# Nanobody design review: a bacterial DUF5069 domain-containing protein

The surface that the nanobody covers on this target, a bacterial DUF5069 domain-containing protein, centers on a proline-rich N-terminal loop. Beside the loop lie a cluster of charged residues and helix ends from the C-terminal region.

Target sequence: MLRPPHMTAPSVPRSAYDQVDGLLYFARMLDKIRLHARGELREDFHGNLGKGADHWCVGFLHVDYETLTHRVLEGGSDEEVLNWCHAKGRSLNDVDRLVWNQFIKKLGWNDFATPRLEVLKTQSGFADRGDIQTMMEYFEVDEGRKP

Starting nanobody (VHH): QVQLVETGGGLVQPGGSLRLSCTASGFTFSDFWMNWVRQAPGKGLEWLSGINRGGLRTYYADSVKGRFTISRDNAKNTLYLQMNSLQPDDTAVYFCAKQVLVTDSDGYNRAVLDYWGQGTQVTVSS

A model of the two together, with the target as the first chain:
């Protein structure tokens, strides 16, 4: 039996748990922008770019998503882009990072996002998974980083 | 041993339809995203479609969007591809492939197709 050469499917973005200067989610948002620009982002992410957690993340940094997209595509590291966000929008102190990180880690647990999480779990065949209680936990299982 | 067996290929006239099946064994089918890939004569591999573990989220290459439908039945360990409005350019060997996530040292992911079936021939000719 002949085996085809190695091949990849369209990519999922890096984990929302990955940090840039102690800030969760930001690395994932930037990875989605870069993957999309290269035509490598899985299509089910396309309609949500700049929405949901992206919208909240840029809002928390006081930057515009479209302007951020252009800055990301100019190049540079995630750290350089975050520093740009601080200059264009606002700086974050340790309390800001704590508040953002605790919010995003718990999104979907007994809050306004719970109905959306339950819809996603049902759509992915996870309706009976009581161990998936947040959006970030859902992403890890759905995207194949965790069983 | 991981095994993927495609069936349902054949000859069809332009505008026709075919349904491909892929039976999986040797791994827990419902734990993995699954994909269809094709290789036309003298051409490279083309990724066509993928489906999540539960079967409710699907994605497609632009070349087949609207004409092809991927689905799965986890109780039967079977992946499907419904192909409608077939054209001569769809002539190819069609492969079923198992997907795994590979994370590099920098944290970036690739969705790698690590096991493939032998393929089934689809020929669209007038």

All structures here are modeled, so every effect on binding is a prediction rather than a measurement. Residues are numbered sequentially along each chain, without an antibody numbering scheme.

At the start, the binder's CDR3 runs along the target loop from M7 to R14, while its framework residues V37, L45 and W116 gather around target M7. CDR2 faces the target's charged R42, E43 and D44 cluster and the stretch from Q123 to F126. Each trial makes one mutation in the incumbent, the best design so far.

## 1. D106->K in CDR3

D106->K is predicted to strengthen binding. Both residues hydrogen-bond to target R14 through the backbone, so direct contacts do not explain the gain. Elsewhere, binder Y59 gains packing and a hydrogen bond with target D44, binder L101 reaches target V12, and binder W33 loses its packing against target D142. The charge reversal may act indirectly. K106 is carried forward.

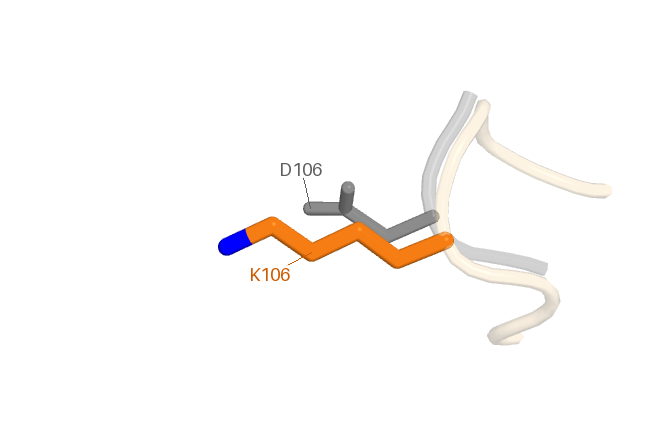
D106->K, with no target residue near enough to draw; close-ups show the old side chain in gray, the new one in orange and target residues in blue. Here and below, any dashes link polar atoms that lie close in one sampled model; some don't hold up in repeat predictions, and the text doesn't count them.

## 2. N109->Q in CDR3

Lengthening the amide with N109->Q is predicted to weaken binding. N109 hydrogen-bonds to the backbone of target P13, whereas glutamine bonds to and rests against target R145. Binder Y108 also loses its hydrogen bond to target R14, and binder L101 leaves target V12. The extra methylene probably carries the amide past its backbone partner.

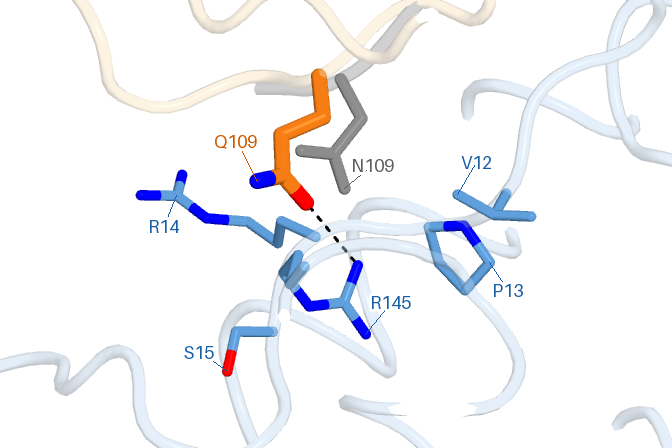
N109->Q beside target V12, P13, R14, S15 and R145.

## 3. A111->P in CDR3

Weaker binding is predicted for A111->P. Proline keeps alanine's backbone hydrogen bond and packing with target A9, and adds contact with target P10 and S11. The contacts alone therefore do not explain the loss. One possibility is that the ring restricts the CDR3 backbone where it has to follow the target loop.

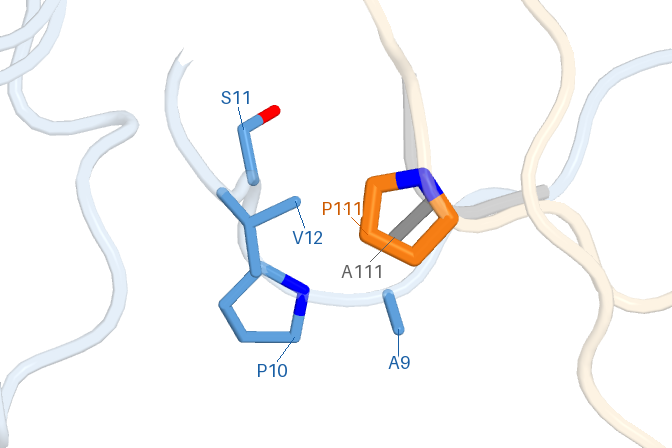
A111->P with target A9, P10, S11 and V12.

## 4. N109->E in CDR3

N109->E is predicted to weaken binding greatly, though the model cannot place this variant reliably and its contacts are unknown. Glutamate is as long as glutamine, and its charged side chain cannot donate a hydrogen bond to the backbone of target P13 as asparagine can. That is a plausible cause, but only an inference. N109 stays.

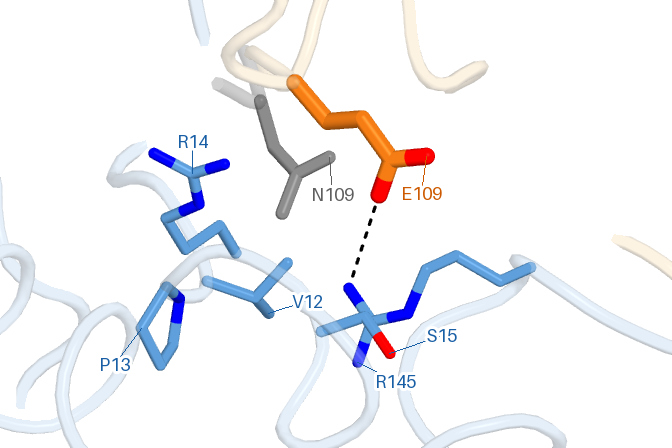
N109->E with target V12 through S15 and R145.

## 5. K106->S in CDR3

With K106->S, predicted binding weakens. Lysine makes a backbone hydrogen bond to target R14, while serine only grazes that residue. Aspartate also makes the bond, so it cannot be the whole reason lysine is favored. The long, positive side chain may help through loop shape or longer-range electrostatics, and the incumbent keeps it.

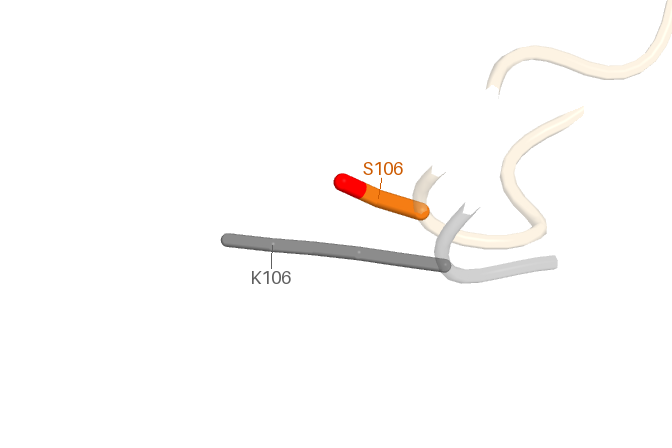
K106->S, with no target residue within drawing distance.

## 6. N35->I in CDR1

N35->I leaves predicted binding about the same. Both side chains sit at the edge of contact with target A9. Binder Y60 and N109 gain backbone hydrogen bonds to target E43 and S11, respectively, while binder Y59 lets go of target D44 and binder A111 loses packing against target A9. These shifts appear to cancel, and the mutation is not kept.

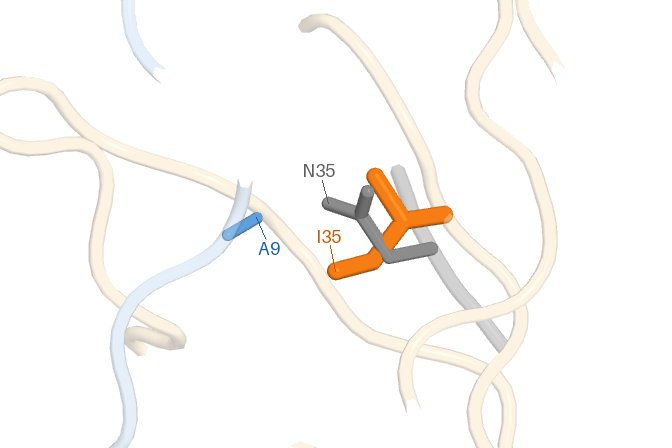
N35->I near target A9.

## 7. N35->F in CDR1

An aromatic ring at the same site, N35->F, is predicted to weaken binding. Where asparagine hardly reaches target A9, phenylalanine presses against target R42, and binder W33, W47 and Q99 gain contacts with the charged cluster. However, binder V37 and W47 lose target M7 and A9, respectively, and the salt bridge from binder R57 to target D44 breaks. The added bulk seems to displace better contacts than it creates.

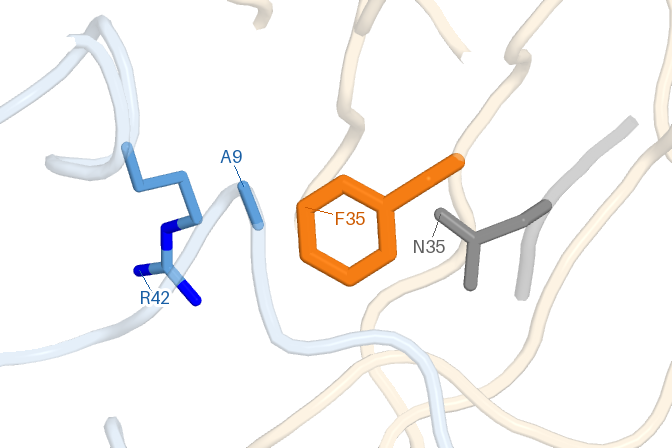
N35->F with target A9 and R42.

## 8. R57->K in CDR2

Little change in binding is predicted for R57->K. Arginine's salt bridge with target D44 gives way to a hydrogen bond from lysine to target Y138. One polar contact apparently compensates for the other, which suggests that either long, basic residue can find a partner here. The incumbent retains R57.

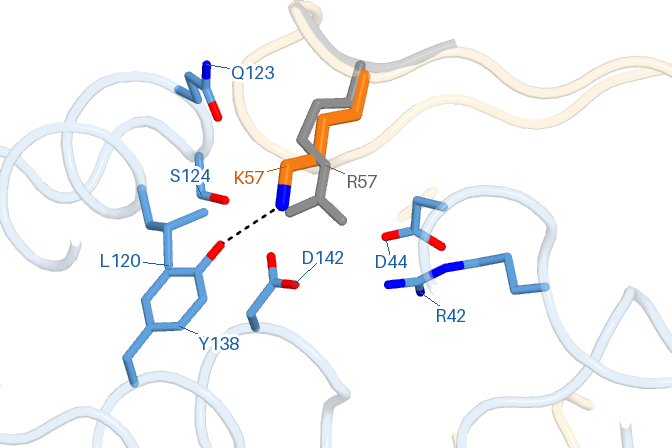
R57->K among target residues including R42, D44, Y138 and D142.

## 9. G54->E in CDR2

G54->E is predicted to strengthen binding. Glycine only brushes target S124, whereas glutamate lies against target G125 and F126. Nearby, binder N52 gains a hydrogen bond to the backbone of target S124, and binder L56 and R57 settle against target S124 and Q123, respectively.

Binder R53 gives up packing against target F126 but also escapes the like charge of target R129, and binder W33 loses its hydrogen bond to target D142. Glutamate forms no salt bridge, so the benefit probably comes from a closer CDR2 fit and less repulsion. E54 joins K106 in the incumbent.

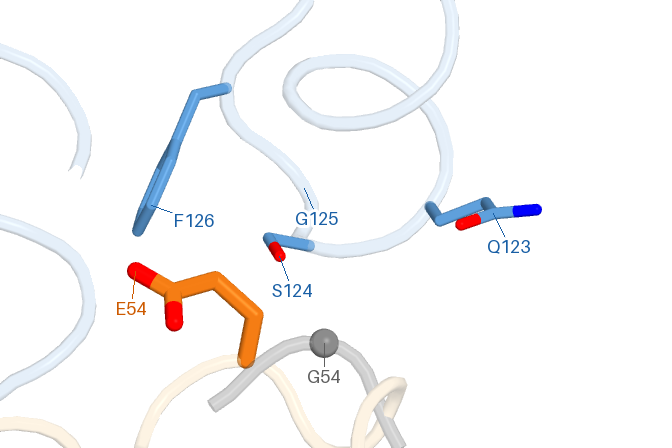
G54->E beside target Q123, S124, G125 and F126.

## 10. A111->W in CDR3

A111->W is predicted to weaken binding sharply. Tryptophan reaches target V12 and E143 but forfeits alanine's backbone hydrogen bond and packing with target A9. Binder K106 also loses its bond to target R14, and binder N109 and R57 lose packing against target V12 and Q123, respectively. The indole is probably too large to let CDR3 lie along the target loop.

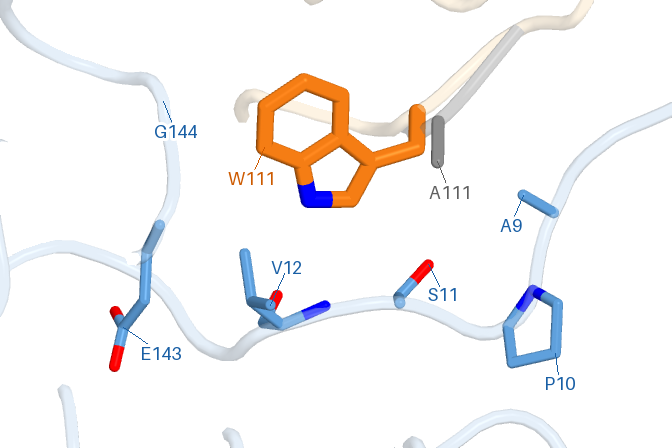
A111->W with target A9 through V12, E143 and G144.

## 11. L113->F in CDR3

Predicted binding weakens with L113->F. Leucine lies against target M7 and T8 and forms a backbone-to-backbone hydrogen bond with M7. Phenylalanine extends the packing to target A9 but loses that bond. Binder A111 and R57 also lose packing against target A9 and Q123, respectively. The ring may push the two backbones apart.

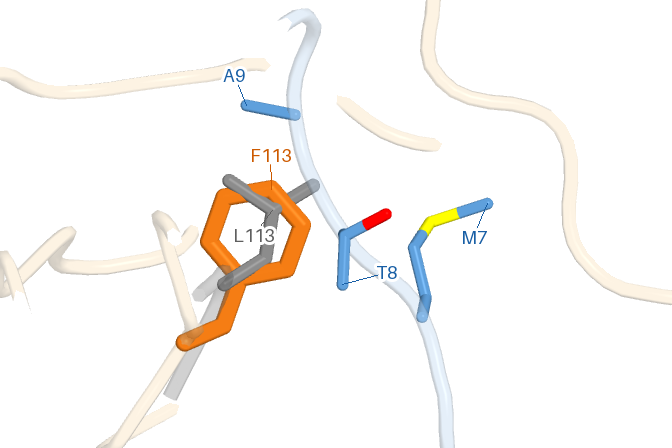
L113->F alongside target M7, T8 and A9.

## 12. Y59->D in CDR2

Y59->D is predicted to weaken binding. In the incumbent, tyrosine spans target R42, E43 and D44 and hydrogen-bonds to R42. Aspartate still touches target R42 and E43 and bonds to the E43 backbone, but it brings a negative charge close to that glutamate. Repulsion and reduced coverage likely outweigh the new packing of binder R57 against target D44.

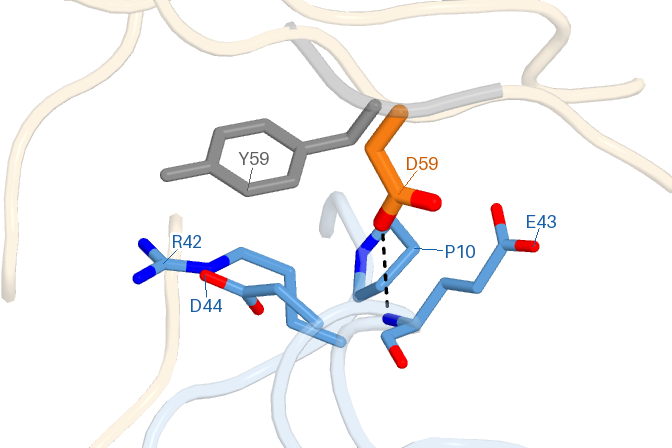
Y59->D with target P10, R42, E43 and D44.

## 13. Y59->K in CDR2

The opposite charge, Y59->K, is also predicted to weaken binding. Lysine trades tyrosine's packing for salt bridges with target D44 and D142, but sits near the positive target R42. The binder also adopts a different pose, so these bridges belong to another arrangement. A neutral ring seems to suit this mixed cluster because either charge meets a repelling neighbor. Y59 stays.

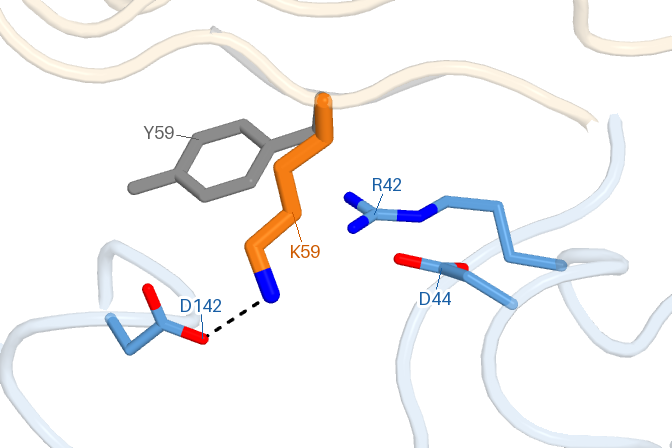
Y59->K with target R42, D44 and D142, the old binder superimposed on the new pose.

## 14. L101->H in CDR3

For L101->H, the prediction is weaker binding. Leucine rests against target G144 and R145, while histidine keeps only G144. A branched aliphatic side chain probably fits the nonpolar parts of this C-terminal stretch better than a flat, polar ring.

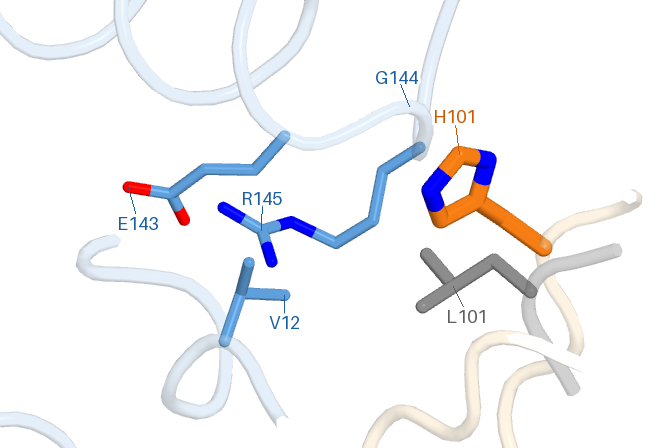
L101->H near target V12, E143, G144 and R145.

## 15. L113->V in CDR3

L113->V is predicted to weaken binding by a large margin. Valine still touches target M7 but loses the backbone hydrogen bond to it and the packing against target T8. Binder W116 also leaves target M7, and binder N52 and R57 lose their respective contacts with target S124 and Q123. Since both a larger and a smaller residue break the backbone bond, leucine's particular shape appears to matter.

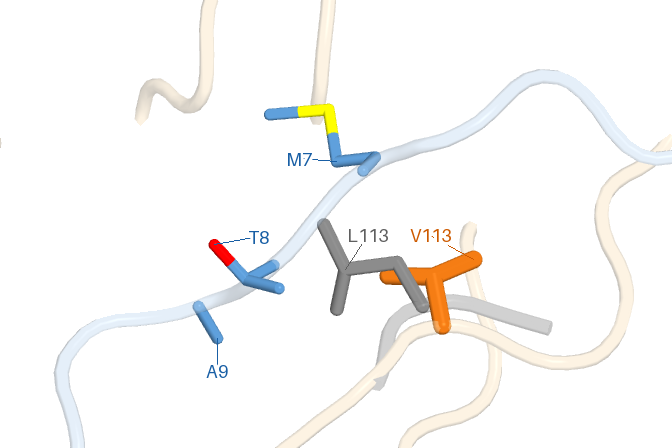
L113->V beside target M7, T8 and A9.

## 16. A111->N in CDR3

A111->N is predicted to strengthen binding. Asparagine preserves the backbone hydrogen bond and packing with target A9 and adds a hydrogen bond to the backbone of target P10. Binder Y59 loses its hydrogen bond to target R42, apparently at a tolerable cost. The small amide seems to add a polar contact without proline's rigidity or tryptophan's bulk. N111 is kept.

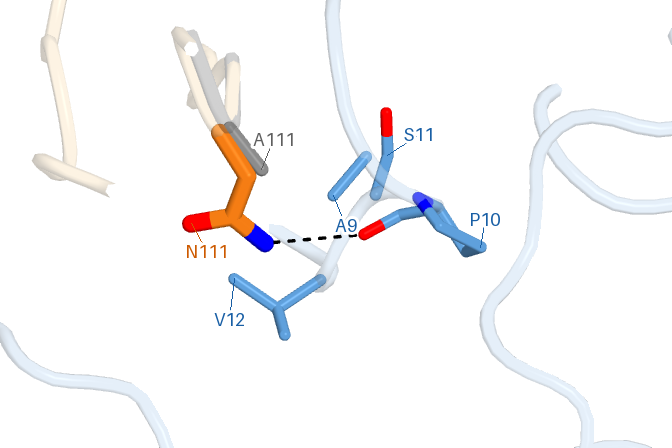
A111->N alongside target A9, P10, S11 and V12.

## The resulting design

The best design overall carries G54->E, D106->K and A111->N, and it is predicted to bind far more strongly than the starting nanobody. Its interface is modeled with confidence.

Final sequence: QVQLVETGGGLVQPGGSLRLSCTASGFTFSDFWMNWVRQAPGKGLEWLSGINREGLRTYYADSVKGRFTISRDNAKNTLYLQMNSLQPDDTAVYFCAKQVLVTDSKGYNRNVLDYWGQGTQVTVSS

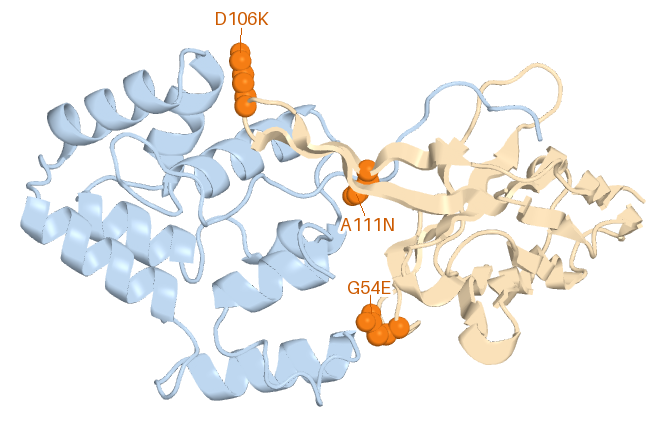
The final complex, with the target in pale blue, the binder in pale orange and the side chains that differ from the start as orange spheres.

## What this target wants from a binder

The predictions favor a CDR3 that follows the target's N-terminal loop and hydrogen-bonds to its backbone. That calls for leucine at binder position 113 against target M7, and short amides at 111 and 109 for the backbones of target P10 and P13. Lysine is the preferred residue tried at 106, for uncertain reasons, and leucine at 101 covers target G144 and R145. Binder V37, L45, W47, Y108 and W116 also contact the N-terminal loop, but their contributions are untested.

In CDR2, the models favor tyrosine at 59 across the charged cluster and glutamate over glycine at 54, against target G125 and F126. Binder position 57 accepts arginine or lysine, and position 35 in CDR1 accepts asparagine or isoleucine.

The predictions argue against bulky aromatics at binder positions 35, 111 and 113, proline at 111, valine at 113, longer side chains at 109, histidine at 101 and either charge at 59. Extra side-chain contact is expected to be a poor trade when it costs a hydrogen bond to the backbone of the target's N-terminal loop.